The starting design is a 68-residue minibinder, modelled against a galactose-specific lectin, nattectin-like, from groupers (Epinephelini). Every structure and every effect on binding here is a computed guess, plausible perhaps, but never measured.

Target sequence: MEEVCEHYPKRSCGRGWEQLDENRCMRIFWAKRNIVGAQKYCGMFGGTLVSLHNSAQMQRVTCLVWRRKFSDSKIWIGTALSDRERQYHNIDGTAVDYTNWYPGLRYSRSKACVESNYKVWGRWHNTDCSEVKHFVCTKALRP

Starting binder: MEELRKEVEKLFKEARKKKNESDIEEFIDEQDYFDEKNGGDLGDDPFSGLTEKQLEKLIKLLKKILKN

The predicted pose of the binder on its target:
Amino acid sequence: MEEVCEHYPKRSCGRGWEQLDENRCMRIFWAKRNIVGAQKYCGMFGGTLVSLHNSAQMQRVTCLVWRRKFSDSKIWIGTALSDRERQYHNIDGTAVDYTNWYPGLRYSRSKACVESNYKVWGRWHNTDCSEVKHFVCTKALRP
Amino acid sequence: MEELRKEVEKLFKEARKKKNESDIEEFIDEQDYFDEKNGGDLGDDPFSGLTEKQLEKLIKLLKKILKN
Repeated sequence: MEEVCEHYPKRSCGRGWEQLDENRCMRIFWAKRNIVGAQKYCGMFGGTLVSLHNSAQMQRVTCLVWRRKFSDSKIWIGTALSDRERQYHNIDGTAVDYTNWYPGLRYSRSKACVESNYKVWGRWHNTDCSEVKHFVCTKALRP
Repeated sequence: MEELRKEVEKLFKEARKKKNESDIEEFIDEQDYFDEKNGGDLGDDPFSGLTEKQLEKLIKLLKKILKN
């Protein structure tokens, strides 16, 4: 991770925030929350749980988490199983055009929420939405 | 305790309407610091893990933000 994250240095996005891409800042918070609480918390400042659209974004989020040195590195991301469909959606409404599932994904309505850093840095796993974990919020980048 | 949480929520909603994101970042940082200090696992209430003293400090901070 140290060698990998040298290629993804922290880029400031205002006090307490790092740049995720051209349009978004990201931040990881200390509190562990269930998915509802995490999304509600991000929403307090007009943000949302992170959506990921390419491997560079995934790696920047992964390095953000790695630098914090939490005892539990698993995080909520803003992707979840749709209530009406057997299909994942991004909570922010963007298309799910990138995934990084840990091998052996098993579809389950009781495990509708998605964590990253499952067993391997950056790998996704579906899990129970009531679990508490760290989470990454995004907000719009503003000058 | 519940009254203090309601007061924090009320003042934060007011600050968010009247102030830009940079003005409220001190509040966000302070809350994150208190959550770190407390070390708790939290549910779906943004403020449920805070002590009375921490809630009072956040209220004072929000009032200062709104005054400016």

The binder meets the target with two helices and a loop. From helix 1, F12 and R16 rest on the target's M44. Helix 2 offers the acidic E25, D29 and D32 to the target's K139, R15 and R27. The following loop, around binder positions 40 to 47, runs along the target's K32 and R33 and onto a target helix. Each mutant is made from the best design so far, called the template, and compared with it.

Should I expect E25Y+L42M to boost binding? No, expect a large decline; the mutant cannot be placed on the target with confidence. In the template, E25 forms a salt bridge with the target's K139, which tyrosine cannot reproduce. L42 lies against the target's A31 and R33, where a longer methionine may fit poorly. Either change could be responsible, and neither is kept.

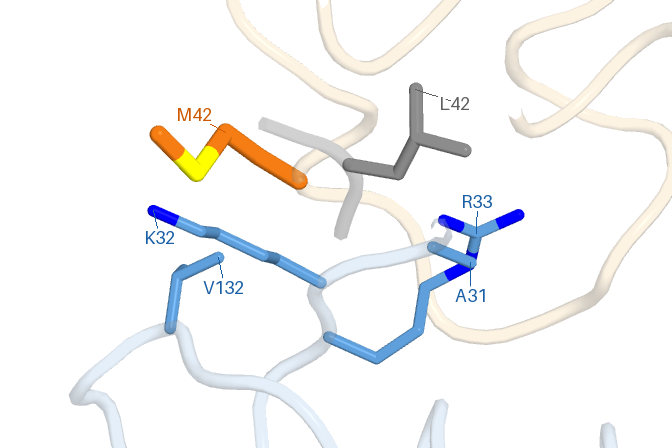
L42M beside the target's A31, K32, R33 and V132, with the old side chain gray, the new one orange and target residues blue. In every panel, a dashed line is a polar contact in that particular model; the text counts only contacts that most of the models share.

Would you keep the E30K+D41S+S48G mutant or drop it? Keep it; predicted binding improves, and it becomes the template. D41 rested against the target's K32 and V132, whereas the smaller serine only grazes K32. Positions 30 and 48 have no lasting contact before or after. The binder's Q31 gains a hydrogen bond to the target's Y41, so the interface may settle differently, but no single change can take the credit.

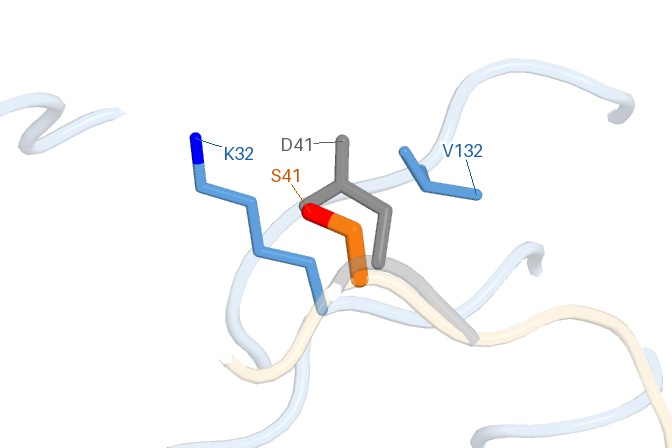
D41S with the target's K32 and V132.

Is G43N+D44V expected to increase affinity for the target? No, a large decrease is expected, and no reliable pose emerges. The binder's G43 skims the target's R33, N34 and G37, while D44 leans on the target's V36. Giving the glycine a side chain and putting a branched valine next to it may deny the loop the shape it needs.

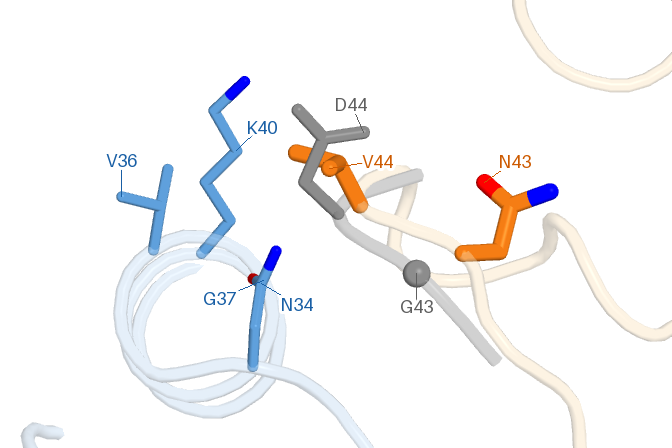
G43N and D44V near the target's N34, V36, G37 and K40.

How would you characterise the binding of E26I+G40P? It is predicted to be impaired. Position 26 only brushes the target's R15 with either side chain. Proline at 40 presses on the target's K32, which glycine hardly reached, but the binder's L42 loses its backbone hydrogen bond to K32 and its contact with the target's A31. The loop looks the likelier source of trouble.

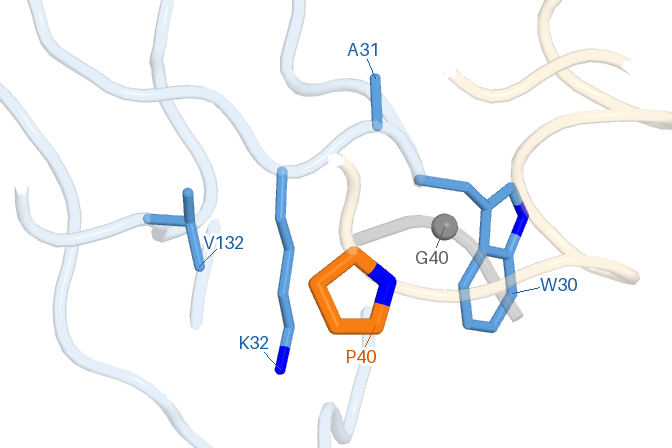
G40P beside the target's W30, A31, K32 and V132.

Should I expect G40P alone to boost binding? No, expect a decline. Proline again meets the target's K32, L42 gives up the same contacts, and the binder's Q31 loses its hydrogen bond to the target's Y41. New contacts, such as the binder's D44 against the target's K40, do not compensate. Proline is enough to do the harm, probably because its ring restricts the loop's backbone.

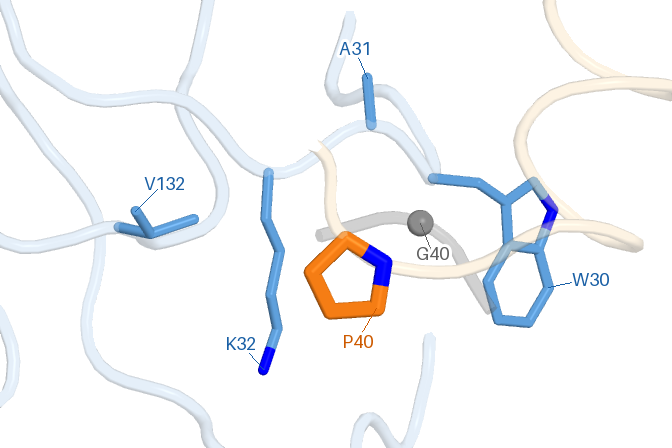
G40P as a single change, with the target's W30, A31, K32 and V132.

Would you keep the D32Y mutant or drop it? Drop it; predicted binding suffers badly, and the model finds no convincing placement. The binder's D32 forms a salt bridge with the target's R27, sits against its F29 and accepts a hydrogen bond from the backbone of its W30. A bulky, neutral tyrosine is presumably a poor match for a spot that suits a compact carboxylate.

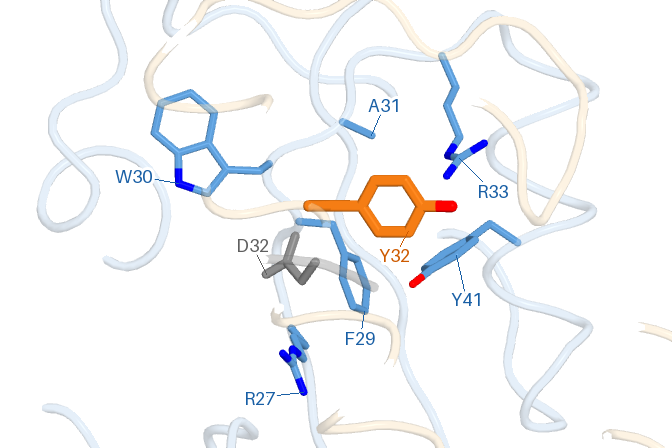
D32Y, laid onto the template's pose, among the target's R27, F29, W30, R33 and Y41.

Is G43D expected to increase affinity? No, a decrease is expected. Where glycine barely reached the target, the new residue makes a backbone hydrogen bond to the target's R33. But the neighbouring L42 comes away from the target's A31 and R33, and the backbone bond with the target's K32 passes from L42 to the binder's S41. A side chain at 43 seems to push the loop into a less favorable alignment.

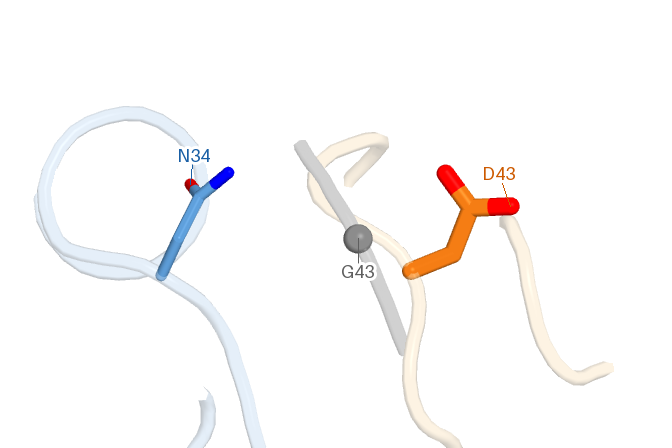
G43D next to the target's N34.

How would you characterise the binding of G40D? The prediction is impaired binding. Glycine lightly touched the target's W30 and K32, and aspartate holds no stable contact, despite the nearby lysine. The binder's D35 also trades its salt bridge with the target's R33 for a hydrogen bond to the target's Y41. With both proline and aspartate faring worse, position 40 probably needs glycine's backbone freedom.

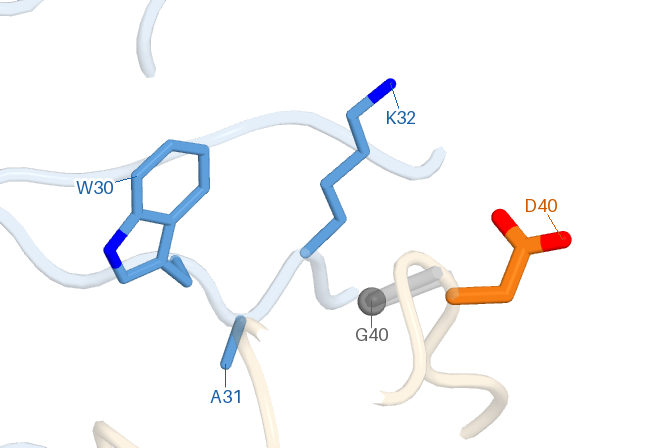
G40D with the target's W30, A31 and K32.

Should I expect L42G to boost binding? Yes, a boost is likely, and this mutant becomes the template. Leucine's packing against the target's A31 and R33 disappears, but the backbone hydrogen bond to its K32 survives. The binder's G40 gains a backbone bond to the target's R33, and D32 and D35 close onto the target's W30, although Q31 loses its hydrogen bond to the target's Y41. Removing the side chain appears to let the loop's backbone lie closer, which would also fit the poor showing of the mutant containing L42M.

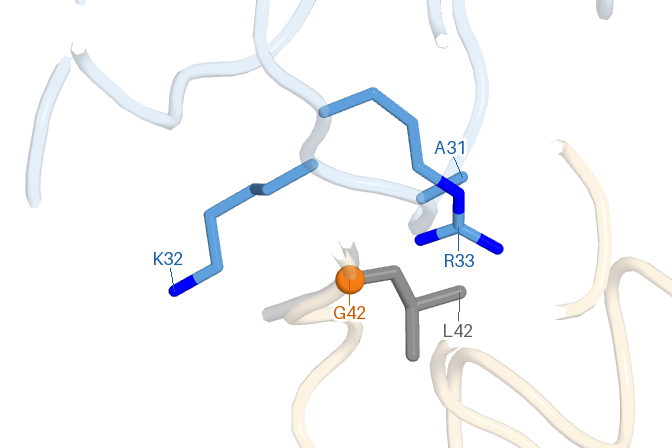
L42G beside the target's A31, K32 and R33.

Would you keep the D32V+P46L mutant or drop it? Drop it; predicted binding falls sharply. Leucine at 46 retains proline's contacts with the target's R33, K40, Y41 and M44. Valine at 32, however, loses aspartate's hold on the target's R27, F29 and W30 and rests on Y41 instead. The salt bridges of the binder's E25 and D29 vanish too. This points to D32V dislodging helix 2, though P46L is not tested separately.

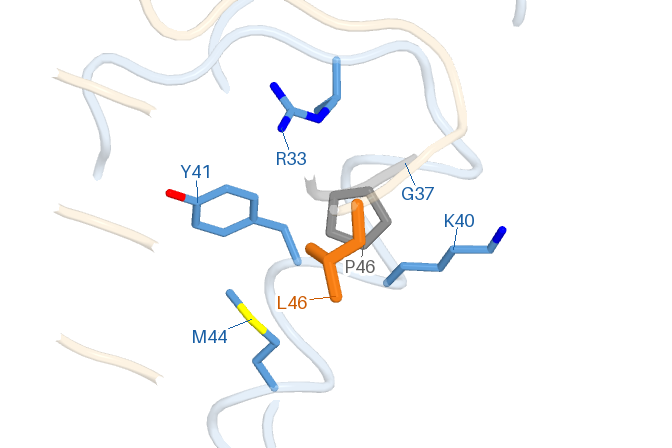
P46L among the target's R33, G37, K40, Y41 and M44.

Is E36K+G40P+G49A expected to increase affinity? No, a decrease is expected. Lysine at 36 still lies on the target's W30 but lacks glutamate's hydrogen bond to it, and position 49 only grazes the target's R33 either way. Proline at 40 gives up glycine's backbone bonds to the target's K32 and R33, and the binder's G42 loses its bond to K32. Given its earlier showing, G40P is the main suspect.

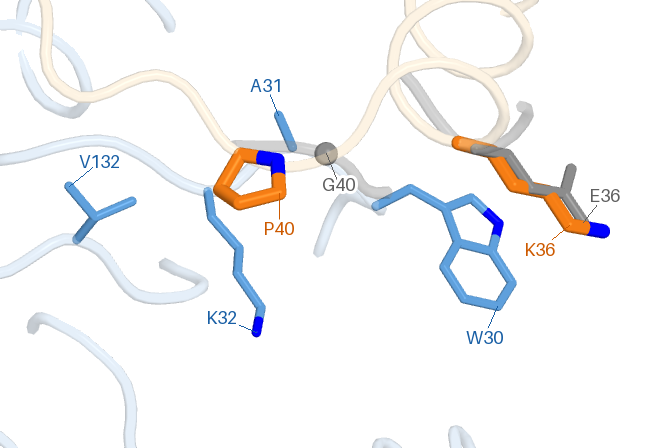
G40P and E36K near the target's W30, A31, K32 and V132.

How would you characterise the binding of N20P+E26I? It is predicted to improve, and the mutant becomes the template. Neither position has a lasting contact with the target before or after, so the contacts do not explain the gain. Proline might steady the turn leading into helix 2, but that is conjecture, and the two changes cannot be separated.

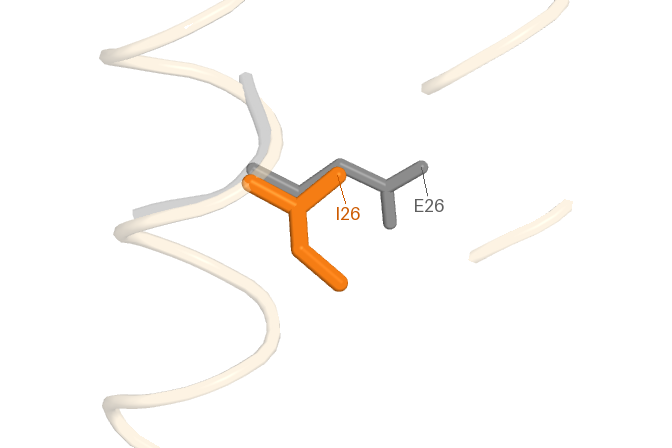
E26I, with no target residue near enough to be drawn.

Should I expect I28V+D44V to boost binding? No, expect a steep decline, with no dependable pose. The binder's I28 rests on the target's F45, and a shorter valine may leave a gap there. D44 lies against the target's V36, yet a hydrophobic neighbour need not call for a hydrophobic residue. Both mutants containing D44V fare very badly, which casts suspicion on it without isolating it.

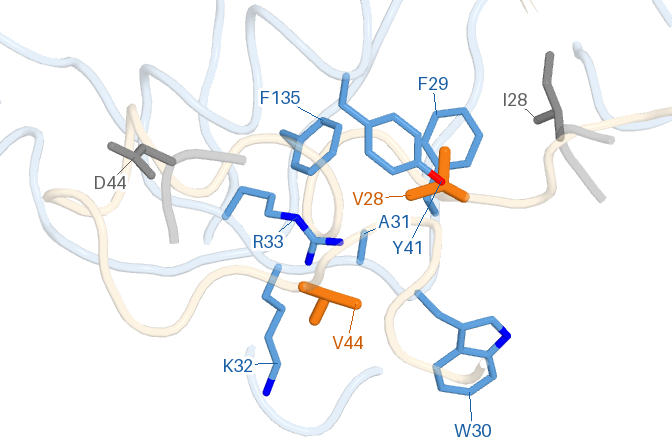
I28V and D44V, laid onto the template's pose, with target residues including F29, W30, R33 and Y41.

Would you keep the S22D mutant or drop it? Drop it; predicted binding suffers greatly, and the model can no longer seat the binder reliably. S22 has no persistent contact with the target, so the contacts offer no explanation. An extra negative charge near the start of an already acidic helix 2 might disturb the binder itself.

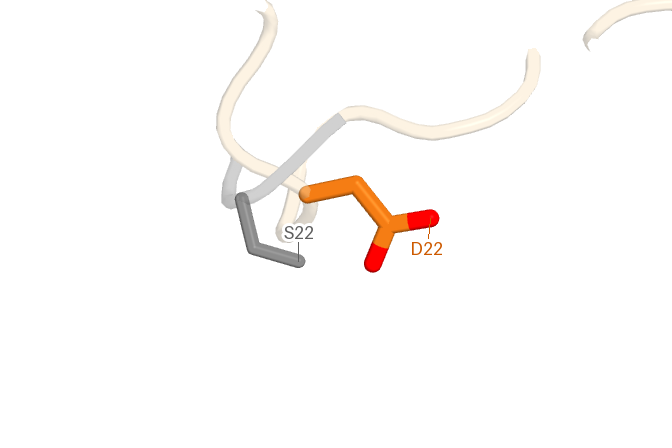
S22D, laid onto the template's pose, with no target residue close enough to show.

Is Q31M+D32Y expected to increase affinity? No, a large decrease is expected, and the pose is uncertain. Q31 lies against the target's Y41, which methionine could plausibly do too. But tyrosine again removes the carboxylate that engages the target's R27 and W30. D32Y was very damaging by itself, so this says little about Q31M beyond its failure to rescue the mutant.

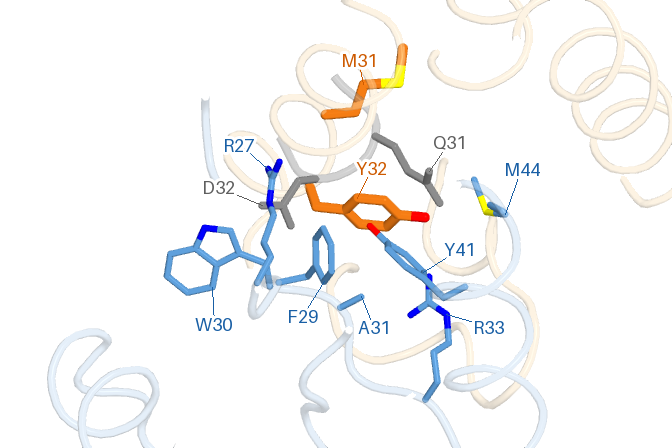
Q31M and D32Y, laid onto the template's pose, near the target's R27, F29, W30, Y41 and M44.

How would you characterise the binding of G40P on the present template? It is predicted to be severely impaired. G40 now makes backbone hydrogen bonds to the target's K32 and R33. Proline, which has no backbone NH, merely rests against K32, and the binder's G42 loses its bond to K32 as well. The penalty is larger than when G40P was first tried alone, probably because the glycine now has more to lose.

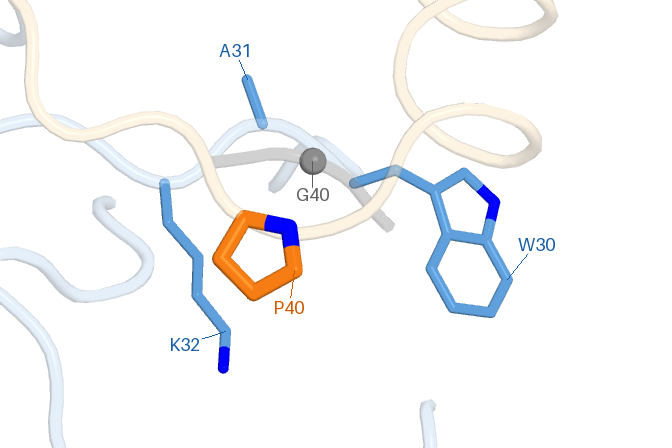
G40P beside the target's W30, A31 and K32.

Should I expect D32N to boost binding? No, expect a large decline, with no trustworthy placement on the target. Asparagine is nearly the size of aspartate and can still form hydrogen bonds, but it cannot make a salt bridge with the target's R27. Together with the tyrosine and valine mutants, this suggests that position 32 needs the negative charge itself.

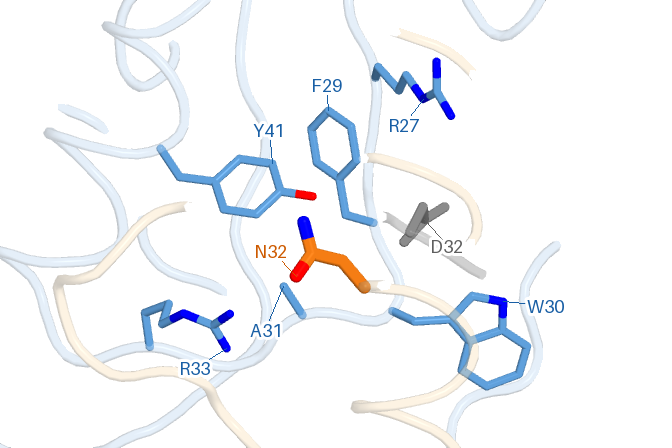
D32N, laid onto the template's pose, among the target's R27, F29, W30, R33 and Y41.

Would you keep the E9M+E36K mutant or drop it? Keep it; predicted binding improves. E9 had no regular contact, whereas methionine reaches the target's M44, joining the binder's F12 on that hydrophobic patch. Lysine at 36 loses the hydrogen bond to the target's W30 but stays against it. The added packing is a plausible cause, though neither change is tested alone.

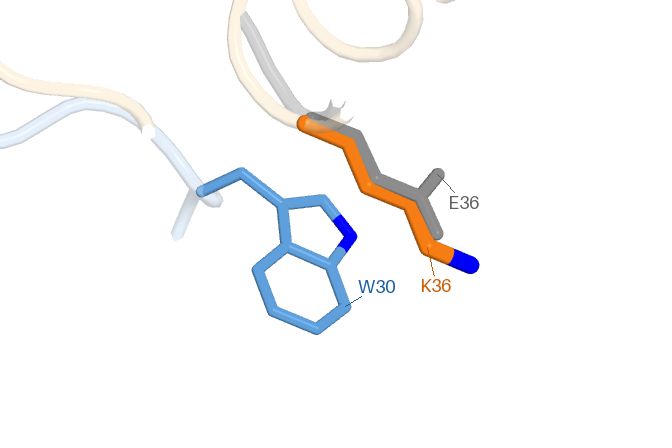
E36K against the target's W30.

This last mutant is the best design overall. It carries E9M+N20P+E26I+E30K+E36K+D41S+L42G+S48G, is predicted to bind far better than the start, and has a confidently modelled interface.

Final binder: MEELRKEVMKLFKEARKKKPESDIEIFIDKQDYFDKKNGGSGGDDPFGGLTEKQLEKLIKLLKKILKN

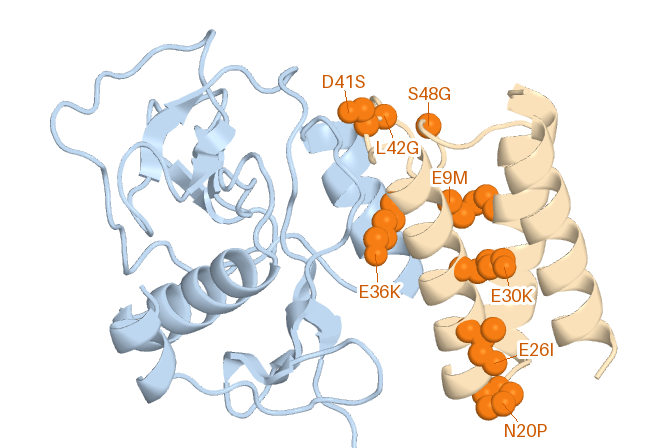
The whole final complex, with the target pale blue, the binder pale orange and the side chains that differ from the start as orange spheres.

What does this target want from a binder? The predictions most clearly favor aspartate at binder position 32, paired with the target's R27 and the backbone of its W30. Around it, the best design uses the acidic D29 for the target's R15 and R27, D35 for its R33 and E21 for its K139. Acid is not favored everywhere, since aspartate at binder position 22, 40 or 43 lowers predicted binding.

Along the target's K32, R33 and N34, the predictions favor glycines at binder positions 40, 42 and 43, which pair backbone to backbone with the target. Avoid side chains here, above all proline at 40.

The target's M44, F45 and Y41 offer a largely hydrophobic surface, covered in the best design by the binder's M9, F12, R16, I28, Q31, P46 and F47, although none of these is tested singly. Valine at binder position 44 appears only in poorly predicted mutants, so keeping its aspartate is the safer choice.